# Shaping an antibody against a cyanobacterial helix-turn-helix protein

The target is an HTH cro/C1-type domain-containing protein from Cyanophyceae, the cyanobacteria. The site combines loops with parts of helices, and presents both hydrophobic and charged side chains.

The target sequence, which may be one domain of the protein: MPGIVPTKWKLAEVLARHKIKNKELAERLGVRPNTISDLKRADSMPRIDGKKLDELAAAITALSKIGGTVRGIDLLEDREE

The starting antibody Fv: VH: QVQLKESGPGLVAPSQSLSITCTVSGFSLTGYEVNWVRQPPGKGLEWLGMILSDGSTDYNSALKSRLSISKDNSKSQVFLKMNSLHTDDTARYYCARFNLLGFAYWGQGTTLTVSS VL: DIQMTQSPASLSASVGETVTITCRASGNIHKYVAWYQQKQGKSPQLLVYYASNLADGVPSRFSGSGSGTQYSLKINSLQPEDFGSYYCQHFYSTPATFGGGTKLEIK

Predicted structure:
Amino acid sequence: MPGIVPTKWKLAEVLARHKIKNKELAERLGVRPNTISDLKRADSMPRIDGKKLDELAAAITALSKIGGTVRGIDLLEDREE
Amino acid sequence: QVQLKESGPGLVAPSQSLSITCTVSGFSLTGYEVNWVRQPPGKGLEWLGMILSDGSTDYNSALKSRLSISKDNSKSQVFLKMNSLHTDDTARYYCARFNLLGFAYWGQGTTLTVSS
Amino acid sequence: DIQMTQSPASLSASVGETVTITCRASGNIHKYVAWYQQKQGKSPQLLVYYASNLADGVPSRFSGSGSGTQYSLKINSLQPEDFGSYYCQHFYSTPATFGGGTKLEIK
């Protein structure tokens, strides 16, 4: 049988790596900063479809202080070690 | 290890109600959503609905008036209820764990036959 | 709602052949598609996620591809254990609908 791993929500880690502040992301997405704080604290997968995931990743790509493209799938970890 | 297991009544008369329980282990219902999918004999998969980690639900619009999904986090159980059954509701009913990567974990399914 | 149109509905092929199954979405799903294999009497099993990533343990003869509204599952060097049904499903928006399925029969 194929090995299956749990999905991990990595938003807080990715924002920290790309040096993005909650306020910056909130302004880009048109939401309040506490919306971003709530998303970062989720230890469960949030209610987010691929469209919203891509929108979030595009905002991160645009705001990144270290460069590079972030895709929606990069906000998830499909393996744990 | 992640497991899901469905249990249900097997045989139900038309116009009555269905209740199927999905018992999960290896993960917490506070951390993951659970989806329901059915498959009539010899036919394809039909998504029925989901319950999110926070308890909110969403349903297949064609069936929404007859469906209810609920859960008990402490018992690790998710419940599917369907009212006003008819013979077209005969199917194998699955619960599955959704992530953005797809349904990686499925129960074995339980067969419901709706027959007089 | 985004509909997934899967083709062919059934397919017969010999061991060693290469087959391709396609799904067309009624709107752009941005590679948020998964493919499943279901053997008779069993639960579906995830083969491919995010259009082209193989799930762990899936043989490399399976591959997924596509973008926009058109996606494919390809099986190279078909083996006897590959018979069964195959389904696509999108996860771009709710509801996450399935394709109608393809029954693959080995000659």
């Amino acid at each position: 049988m194929p090995g299956i791993v749990p999905t991990k929500w990595k938003l807080a880690e990715v924002l920290a790596r790309h040096k993005i502040k909650n306020k910056e992301l909130a302004e880009r997405l048109g939401v309040r900063p506490n919306t971003i704080s709530d998303l970062k604290r989720a230890d469960s997968m949030p209610r987010i479809d691929g469209k919203k995931l891509d929108e979030l990743a595009a905002a991160i790509t645009a705001l990144s202080k270290i460069g590079g493209t972030v895709r929606g799938i990069d906000l998830l970890e499909d393996r744990e070690e | 290890q992640v497991q899901l297991k469905e249990s249900g009544p097997g045989l139900v008369a038309p116009s009555q109600s269905l209740s199927i329980t999905c018992t999960v282990s290896g993960f917490s219902l506070t951390g993951y959503e659970v989806n329901w999918v059915r498959q009539p004999p010899g036919k394809g998969l039909e998504w029925l609905g989901m319950i999110l980690s926070d308890g909110s639900t969403d349903y297949n619009s064609a069936l929404k008036s007859r469906l209810s999904i609920s859960k008990d986090n402490s018992k690790s159980q998710v419940f599917l209820k369907m009212n006003s059954l008819h013979t077209d509701d005969t199917a194998r009913y699955y619960c599955a764990r959704f992530n953005l990567l797809g349904f990686a974990y499925w129960g074995q399914g339980t067969t419901l036959t709706v027959s007089s | 709602d985004i509909q997934m149109t899967q083709s062919p509905a059934s397919l017969s092929a010999s061991v060693g052949e290469t087959v391709t199954i396609t799904c067309r979405a009624s709107g752009n799903i941005h590679k948020y598609v998964a493919w499943y294999q279901q053997k008779q009497g069993k639960s579906p099993q995830l083969l491919v996620y995010y259009a082209s990533n193989l799930a762990d343990g899936v043989p490399s003869r399976f591959s997924g591809s596509g973008s926009g509204t058109q996606y494919s599952l390809k099986i190279n060097s078909l083996q006897p254990e590959d018979f069964g049904s195959y389904y696509c499903q999108h996860f771009y928006s709710t509801p996450a609908t399935f394709g109608g399925g393809t029954k693959l029969e080995i000659k």

Residues are numbered sequentially along each chain, not by an antibody convention. Every structure and binding effect described here is computed rather than measured. Each mutant is built from, and compared with, the best design so far.

## The CDR1 and CDR3 loops

What happens with heavy-chain G31T + light-chain Y92I? The glycine only grazes target Ser44 and Met45, while the tyrosine lies against target Gly50 and Lys51 and forms backbone-to-backbone hydrogen bonds with them. Predicted affinity falls sharply, and the complex cannot be modelled reliably. Both new side chains branch close to the backbone and might strain their loops, but their effects cannot be separated.

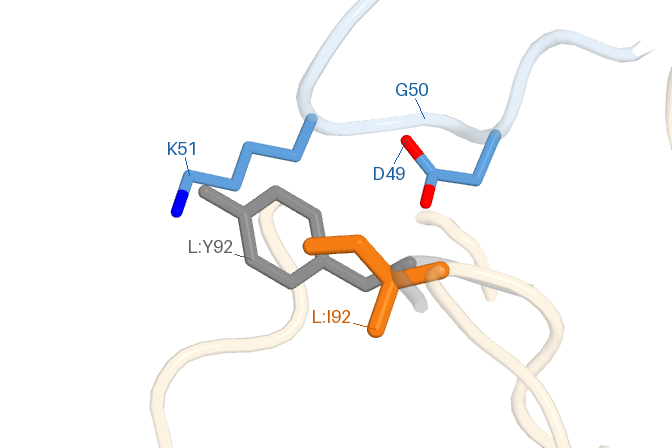
Light-chain Y92I, overlaid on the earlier pose, with the old side chain gray, the new one orange, and target Asp49, Gly50 and Lys51 blue. The close-ups each come from a single predicted structure, whose polar contacts are dashed; a bond that most other predictions lack is treated as absent in the text.

How does heavy-chain R97Q + L100A fare? Arg97 has no lasting contact with the target, whereas Leu100 nestles among target Met45, Ile48, Leu53 and Leu76. The pair is predicted to destabilize the complex severely, and no dependable arrangement emerges. Alanine probably leaves that hydrophobic patch underfilled, although losing the arginine could also disturb the shape of CDR-H3.

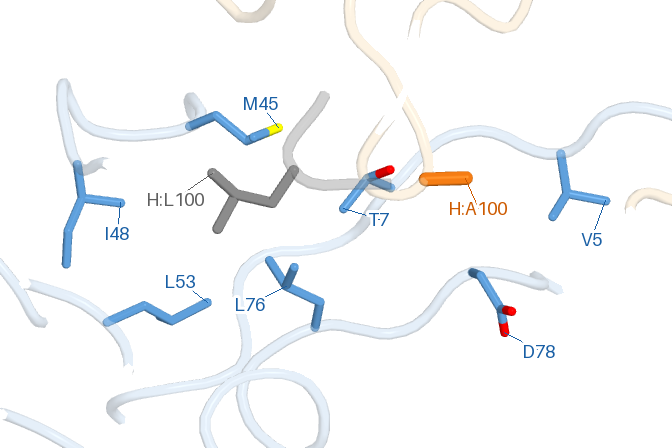
Heavy-chain L100A, overlaid on the earlier pose, near target Met45, Ile48, Leu53 and Leu76.

What about heavy-chain L100W alone, which offers the same patch a larger side chain? Predicted affinity falls, and the antibody's placement is uncertain. Hydrophobic character alone seems insufficient: a broad, rigid indole may not fit where leucine does.

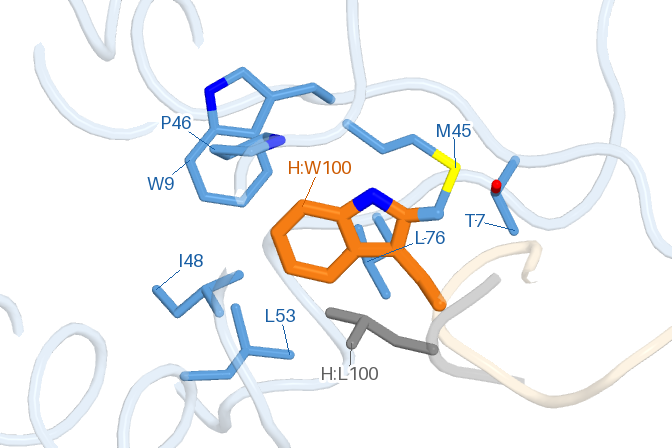
Heavy-chain L100W, with target residues including Trp9, Met45, Ile48, Leu53 and Leu76.

## CDR-H2 and the light-chain loops

Does heavy-chain T57G make a difference? Thr57 sits in CDR-H2 without a persistent partner on the target. Predicted affinity is essentially unchanged, and the change is not kept. Glycine finds no partner either, suggesting that this side chain matters little to the interface.

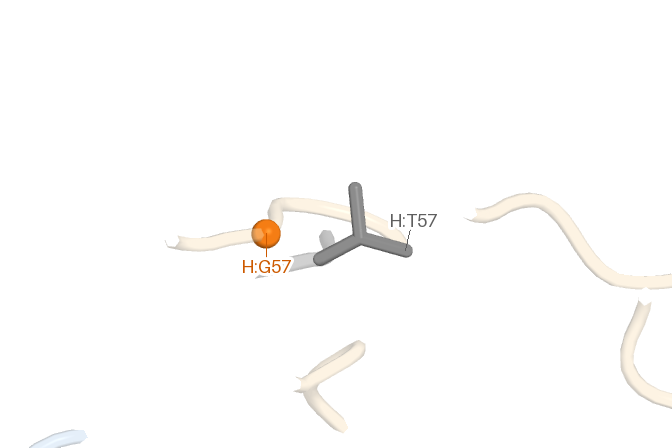
Heavy-chain T57G, with no target residue near enough to draw.

What does light-chain Y32V do? This CDR-L1 tyrosine rests on Gly50, Leu53 and Asp54 of a target helix and hydrogen-bonds to Asp54. There is a steep fall in predicted affinity, with no trustworthy model of the complex. Valine is probably too short to cover the helix, and its side chain cannot form a hydrogen bond.

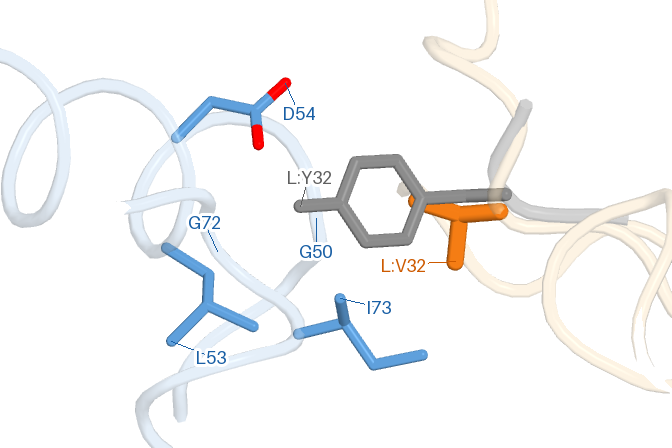
Light-chain Y32V, overlaid on the earlier pose, beside target Gly50, Leu53, Asp54, Gly72 and Ile73.

And light-chain T94R, in CDR-L3, where threonine just brushes target Asp49? This mutant is predicted to destabilize the complex greatly. Its structure is too uncertain for contacts to explain why. A nearby aspartate might seem to suit arginine, but the extra bulk, or repulsion from target Arg47, could outweigh any attraction.

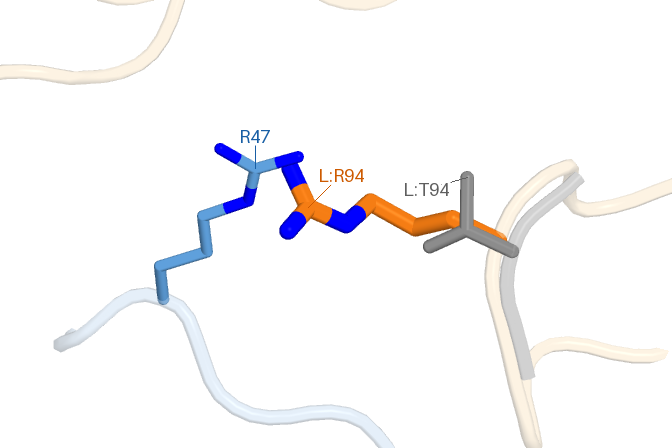
Light-chain T94R, overlaid on the earlier pose, near target Arg47.

What follows from light-chain Y32W + D56Q? Tyr32 is the ring on the target helix, and Asp56 in CDR-L2 skims target Pro2, Gly3 and Arg79. Predicted affinity rises, and both changes are carried forward into the best design so far.

Trp32 keeps the tyrosine's contacts, including the hydrogen bond to target Asp54, adds one to the backbone of Gly50, and reaches Gly72 and Ile73. Gln56 pairs its backbone with that of target Gly3 and Ile4. Further contacts form along the target's N-terminal stretch, including light-chain Tyr49 with Val5 and light-chain Ala55 with Gly3. Wider aromatic coverage and a better hold on that stretch are both plausible reasons, so neither change can take the credit alone.

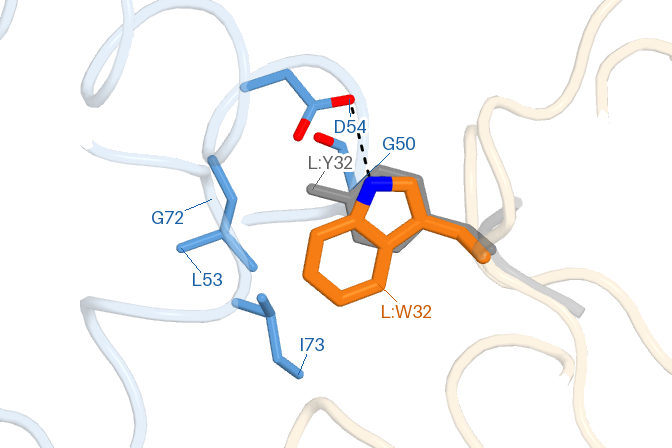
Light-chain Y32W, with target Gly50, Leu53, Asp54, Gly72 and Ile73.

## Along the target's loops

Where does heavy-chain Y32M + light-chain Y49L lead? The heavy-chain tyrosine, in CDR-H1, leans on target Met45, and the light-chain one, in the framework, on target Val5. Together the changes are predicted to destabilize the complex. Neither replacement stays in contact with the target, and losses elsewhere include the salt bridge from heavy-chain Asp58 to target Arg47. One or both rings may supply a flat surface that aliphatic side chains cannot match.

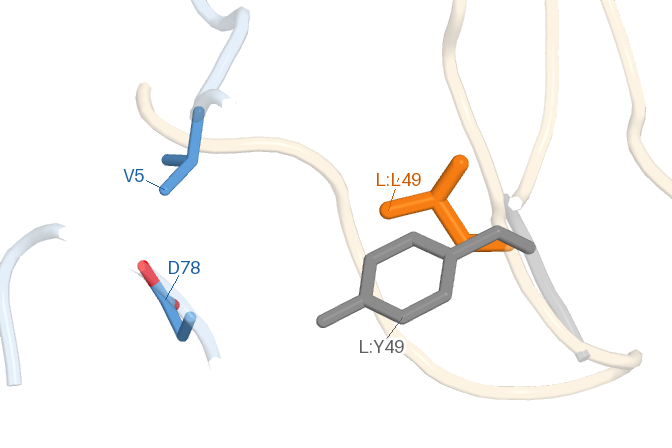
Light-chain Y49L, with target Val5 and Asp78.

How does the interface respond to heavy-chain N99Y? This CDR-H3 asparagine hydrogen-bonds to the backbone of target Val5, and lies against target Thr7, bonding to it through its own backbone. Predicted affinity falls. The tyrosine touches target Thr7 and Met45 and hydrogen-bonds to the Met45 backbone, while heavy-chain Leu100 gains contact with target Asp49. These gains apparently do not repay the cost of fitting in a ring or giving up the earlier bonds.

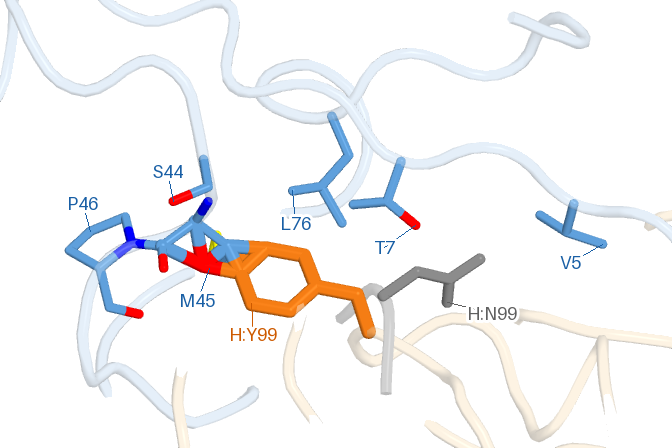
Heavy-chain N99Y, with target residues including Val5, Thr7 and Met45.

What comes of heavy-chain L52E, where a CDR-H2 leucine lies alongside target Arg47? The change is predicted to destabilize the complex. Glutamate keeps the contact and adds a salt bridge to Arg47, so the contacts alone do not explain the result. Stripping water from a carboxylate may cost more than the ion pair returns.

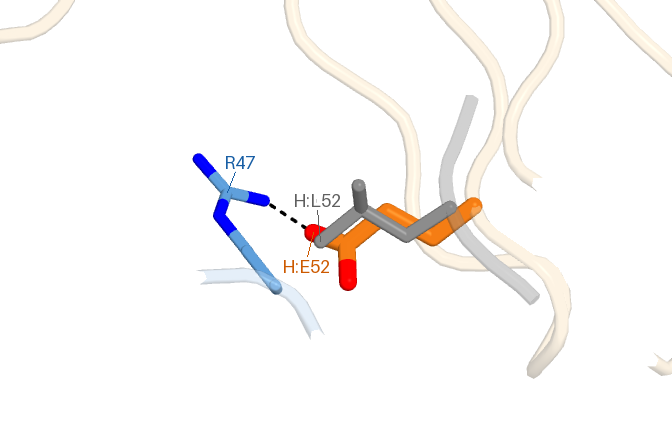
Heavy-chain L52E beside target Arg47.

What is the effect of heavy-chain A104Y? This CDR-H3 alanine makes only glancing contact with target Gly3, Ile4 and Val5. The mutant is predicted to stabilize the complex and becomes the best design so far.

The antibody shifts on the target, and Tyr104 lies against target Asp78 and hydrogen-bonds to it. Heavy-chain Tyr32, Leu100 and Leu101 gain contacts with target Pro6, Pro46 and Asp78, respectively. In exchange, heavy-chain Asn99 loses its hydrogen bonds to target Val5 and Thr7, and Leu101 leaves target Ile73. The benefit probably reflects both tyrosine's reach and the resettling of the interface.

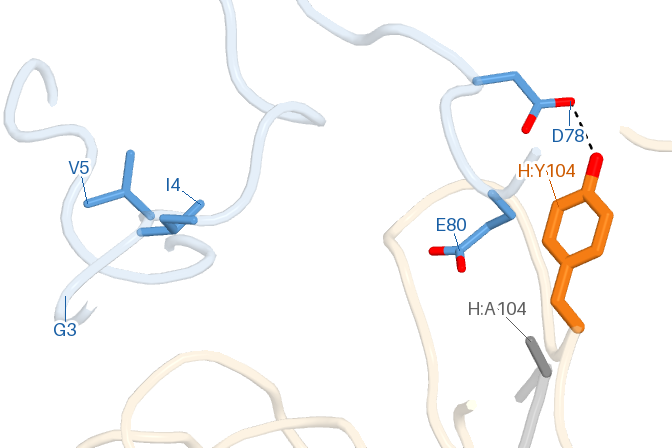
Heavy-chain A104Y, with target Gly3, Ile4, Val5, Asp78 and Glu80.

## The hydrophobic patch and its polar surroundings

How does heavy-chain L100H + light-chain Y92V compare? Leu100 now sits among target Met45, Pro46, Ile48 and Leu76, and Tyr92 still holds target Gly50 and Lys51. Predicted affinity falls a long way, leaving no reliable picture of the complex. Polar histidine may suit the hydrophobic patch poorly, and valine may upset the backbone pairing. Either or both could be responsible.

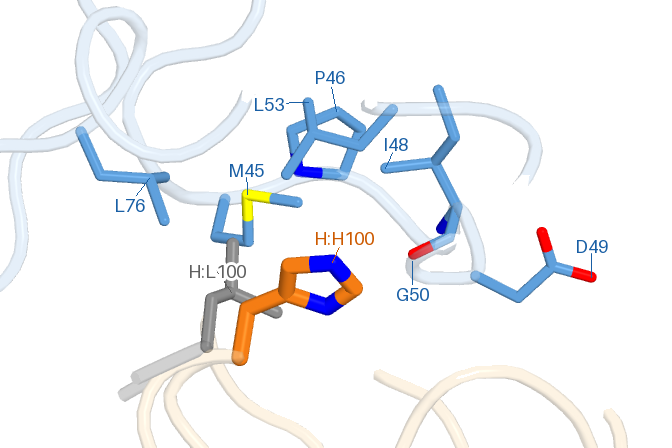
Heavy-chain L100H, with target residues including Met45, Pro46, Ile48 and Leu76.

What about heavy-chain S53R + light-chain H30N? The CDR-H2 serine lightly touches target Ser44 and Met45, and the CDR-L1 histidine scarcely reaches target Asp54. Here predicted affinity falls. Arg53 settles against Ser44 and Asn30 hydrogen-bonds to Asp54, but heavy-chain Leu100 loses target Pro46. New contacts at the rim may come at the expense of the central fit.

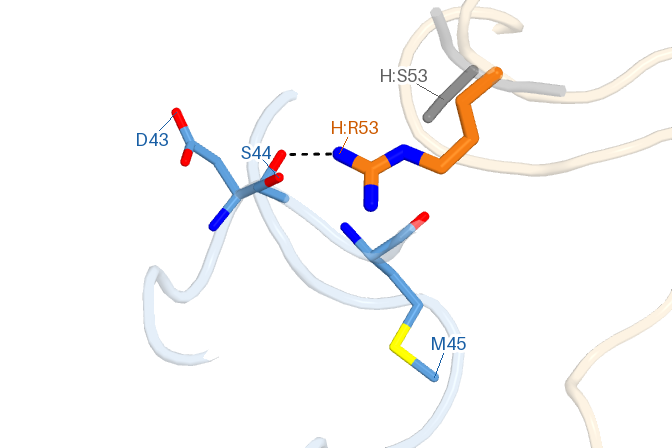
Heavy-chain S53R, with target Asp43, Ser44 and Met45.

What does light-chain Y92R do on its own? The tyrosine covers target Gly50 and Lys51 and pairs with the backbone of each. The change is predicted to destabilize the complex strongly. Arginine keeps the Lys51 contacts and forms a salt bridge with target Asp54, but it lets go of Gly50, and heavy-chain Tyr104 loses target Asp78. The ring may help seat the whole antibody in a way that a charge pair cannot.

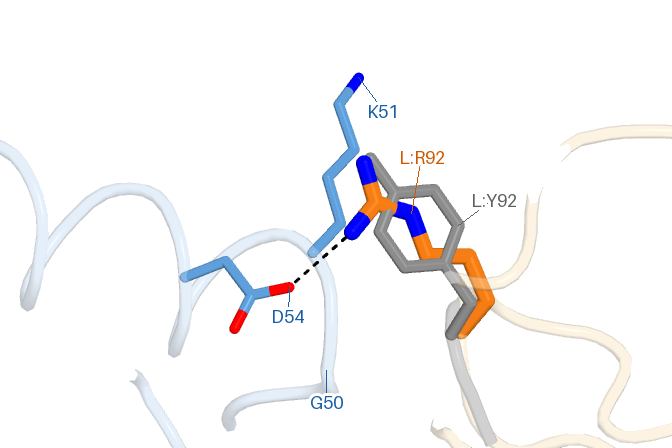
Light-chain Y92R, with target Gly50, Lys51 and Asp54.

How does light-chain Y49D turn out? In the best design so far, this tyrosine rests against target Asp78 and hydrogen-bonds to it. Predicted affinity falls steeply. The new aspartate holds no target contact and the antibody shifts, separating heavy-chain Tyr32 from target Pro6, heavy-chain Ser56 from target Arg47, and light-chain Trp32 from target Ile73. A likely cause is the swap of a long hydrogen-bond donor for a short acid that repels Asp78.

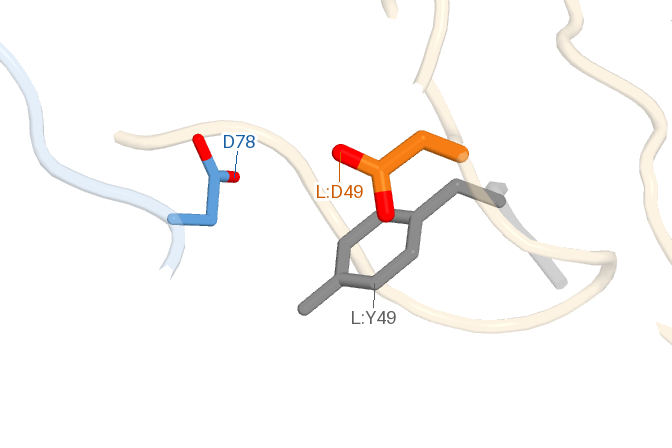
Light-chain Y49D beside target Asp78.

## The interface as a whole

The best design overall carries heavy-chain A104Y and light-chain Y32W + D56Q. Its predicted affinity is far above that of the starting antibody, and its interface is modelled with moderate confidence.

Its sequence: VH: QVQLKESGPGLVAPSQSLSITCTVSGFSLTGYEVNWVRQPPGKGLEWLGMILSDGSTDYNSALKSRLSISKDNSKSQVFLKMNSLHTDDTARYYCARFNLLGFYYWGQGTTLTVSS VL: DIQMTQSPASLSASVGETVTITCRASGNIHKWVAWYQQKQGKSPQLLVYYASNLAQGVPSRFSGSGSGTQYSLKINSLQPEDFGSYYCQHFYSTPATFGGGTKLEIK

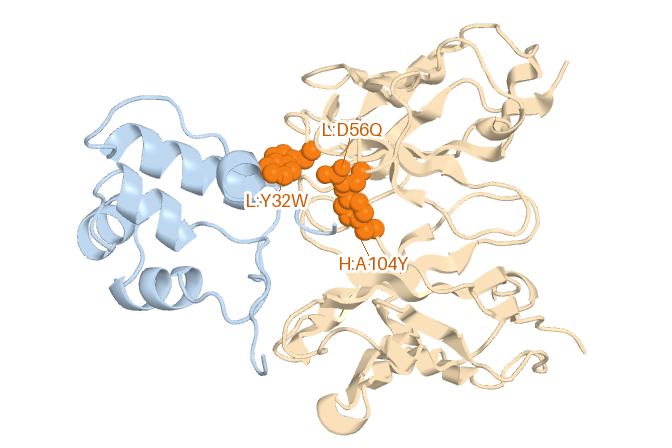
The final complex, with the target pale blue, the antibody pale orange, and side chains that differ from the start as orange spheres.

The predictions favor a medium-sized hydrophobic side chain, leucine, at heavy-chain 100, facing target Met45, Pro46, Ile48 and Leu76. Along the target helix from Gly50 to Asp54, they favor aromatic rings: light-chain Tyr92, with its backbone hydrogen bonds, and light-chain Trp32, whose gain is seen only together with light-chain Gln56. Target Asp78 is well served by tyrosines at heavy-chain 104 and light-chain 49, which offer both a surface and a hydrogen bond. On the heavy chain, asparagine is preferred to tyrosine at 99, and leucine to glutamate at 52.

They argue against shrinking the interface aromatics, placing tryptophan at heavy-chain 100 or arginine at light-chain 94, and pointing an acid at target Asp78. They also give little reason to chase salt bridges, since the mutants that add one to target Arg47 or Asp54 both lose predicted affinity. In these models, the target favors well-fitted hydrophobic and aromatic side chains, supported by hydrogen bonds.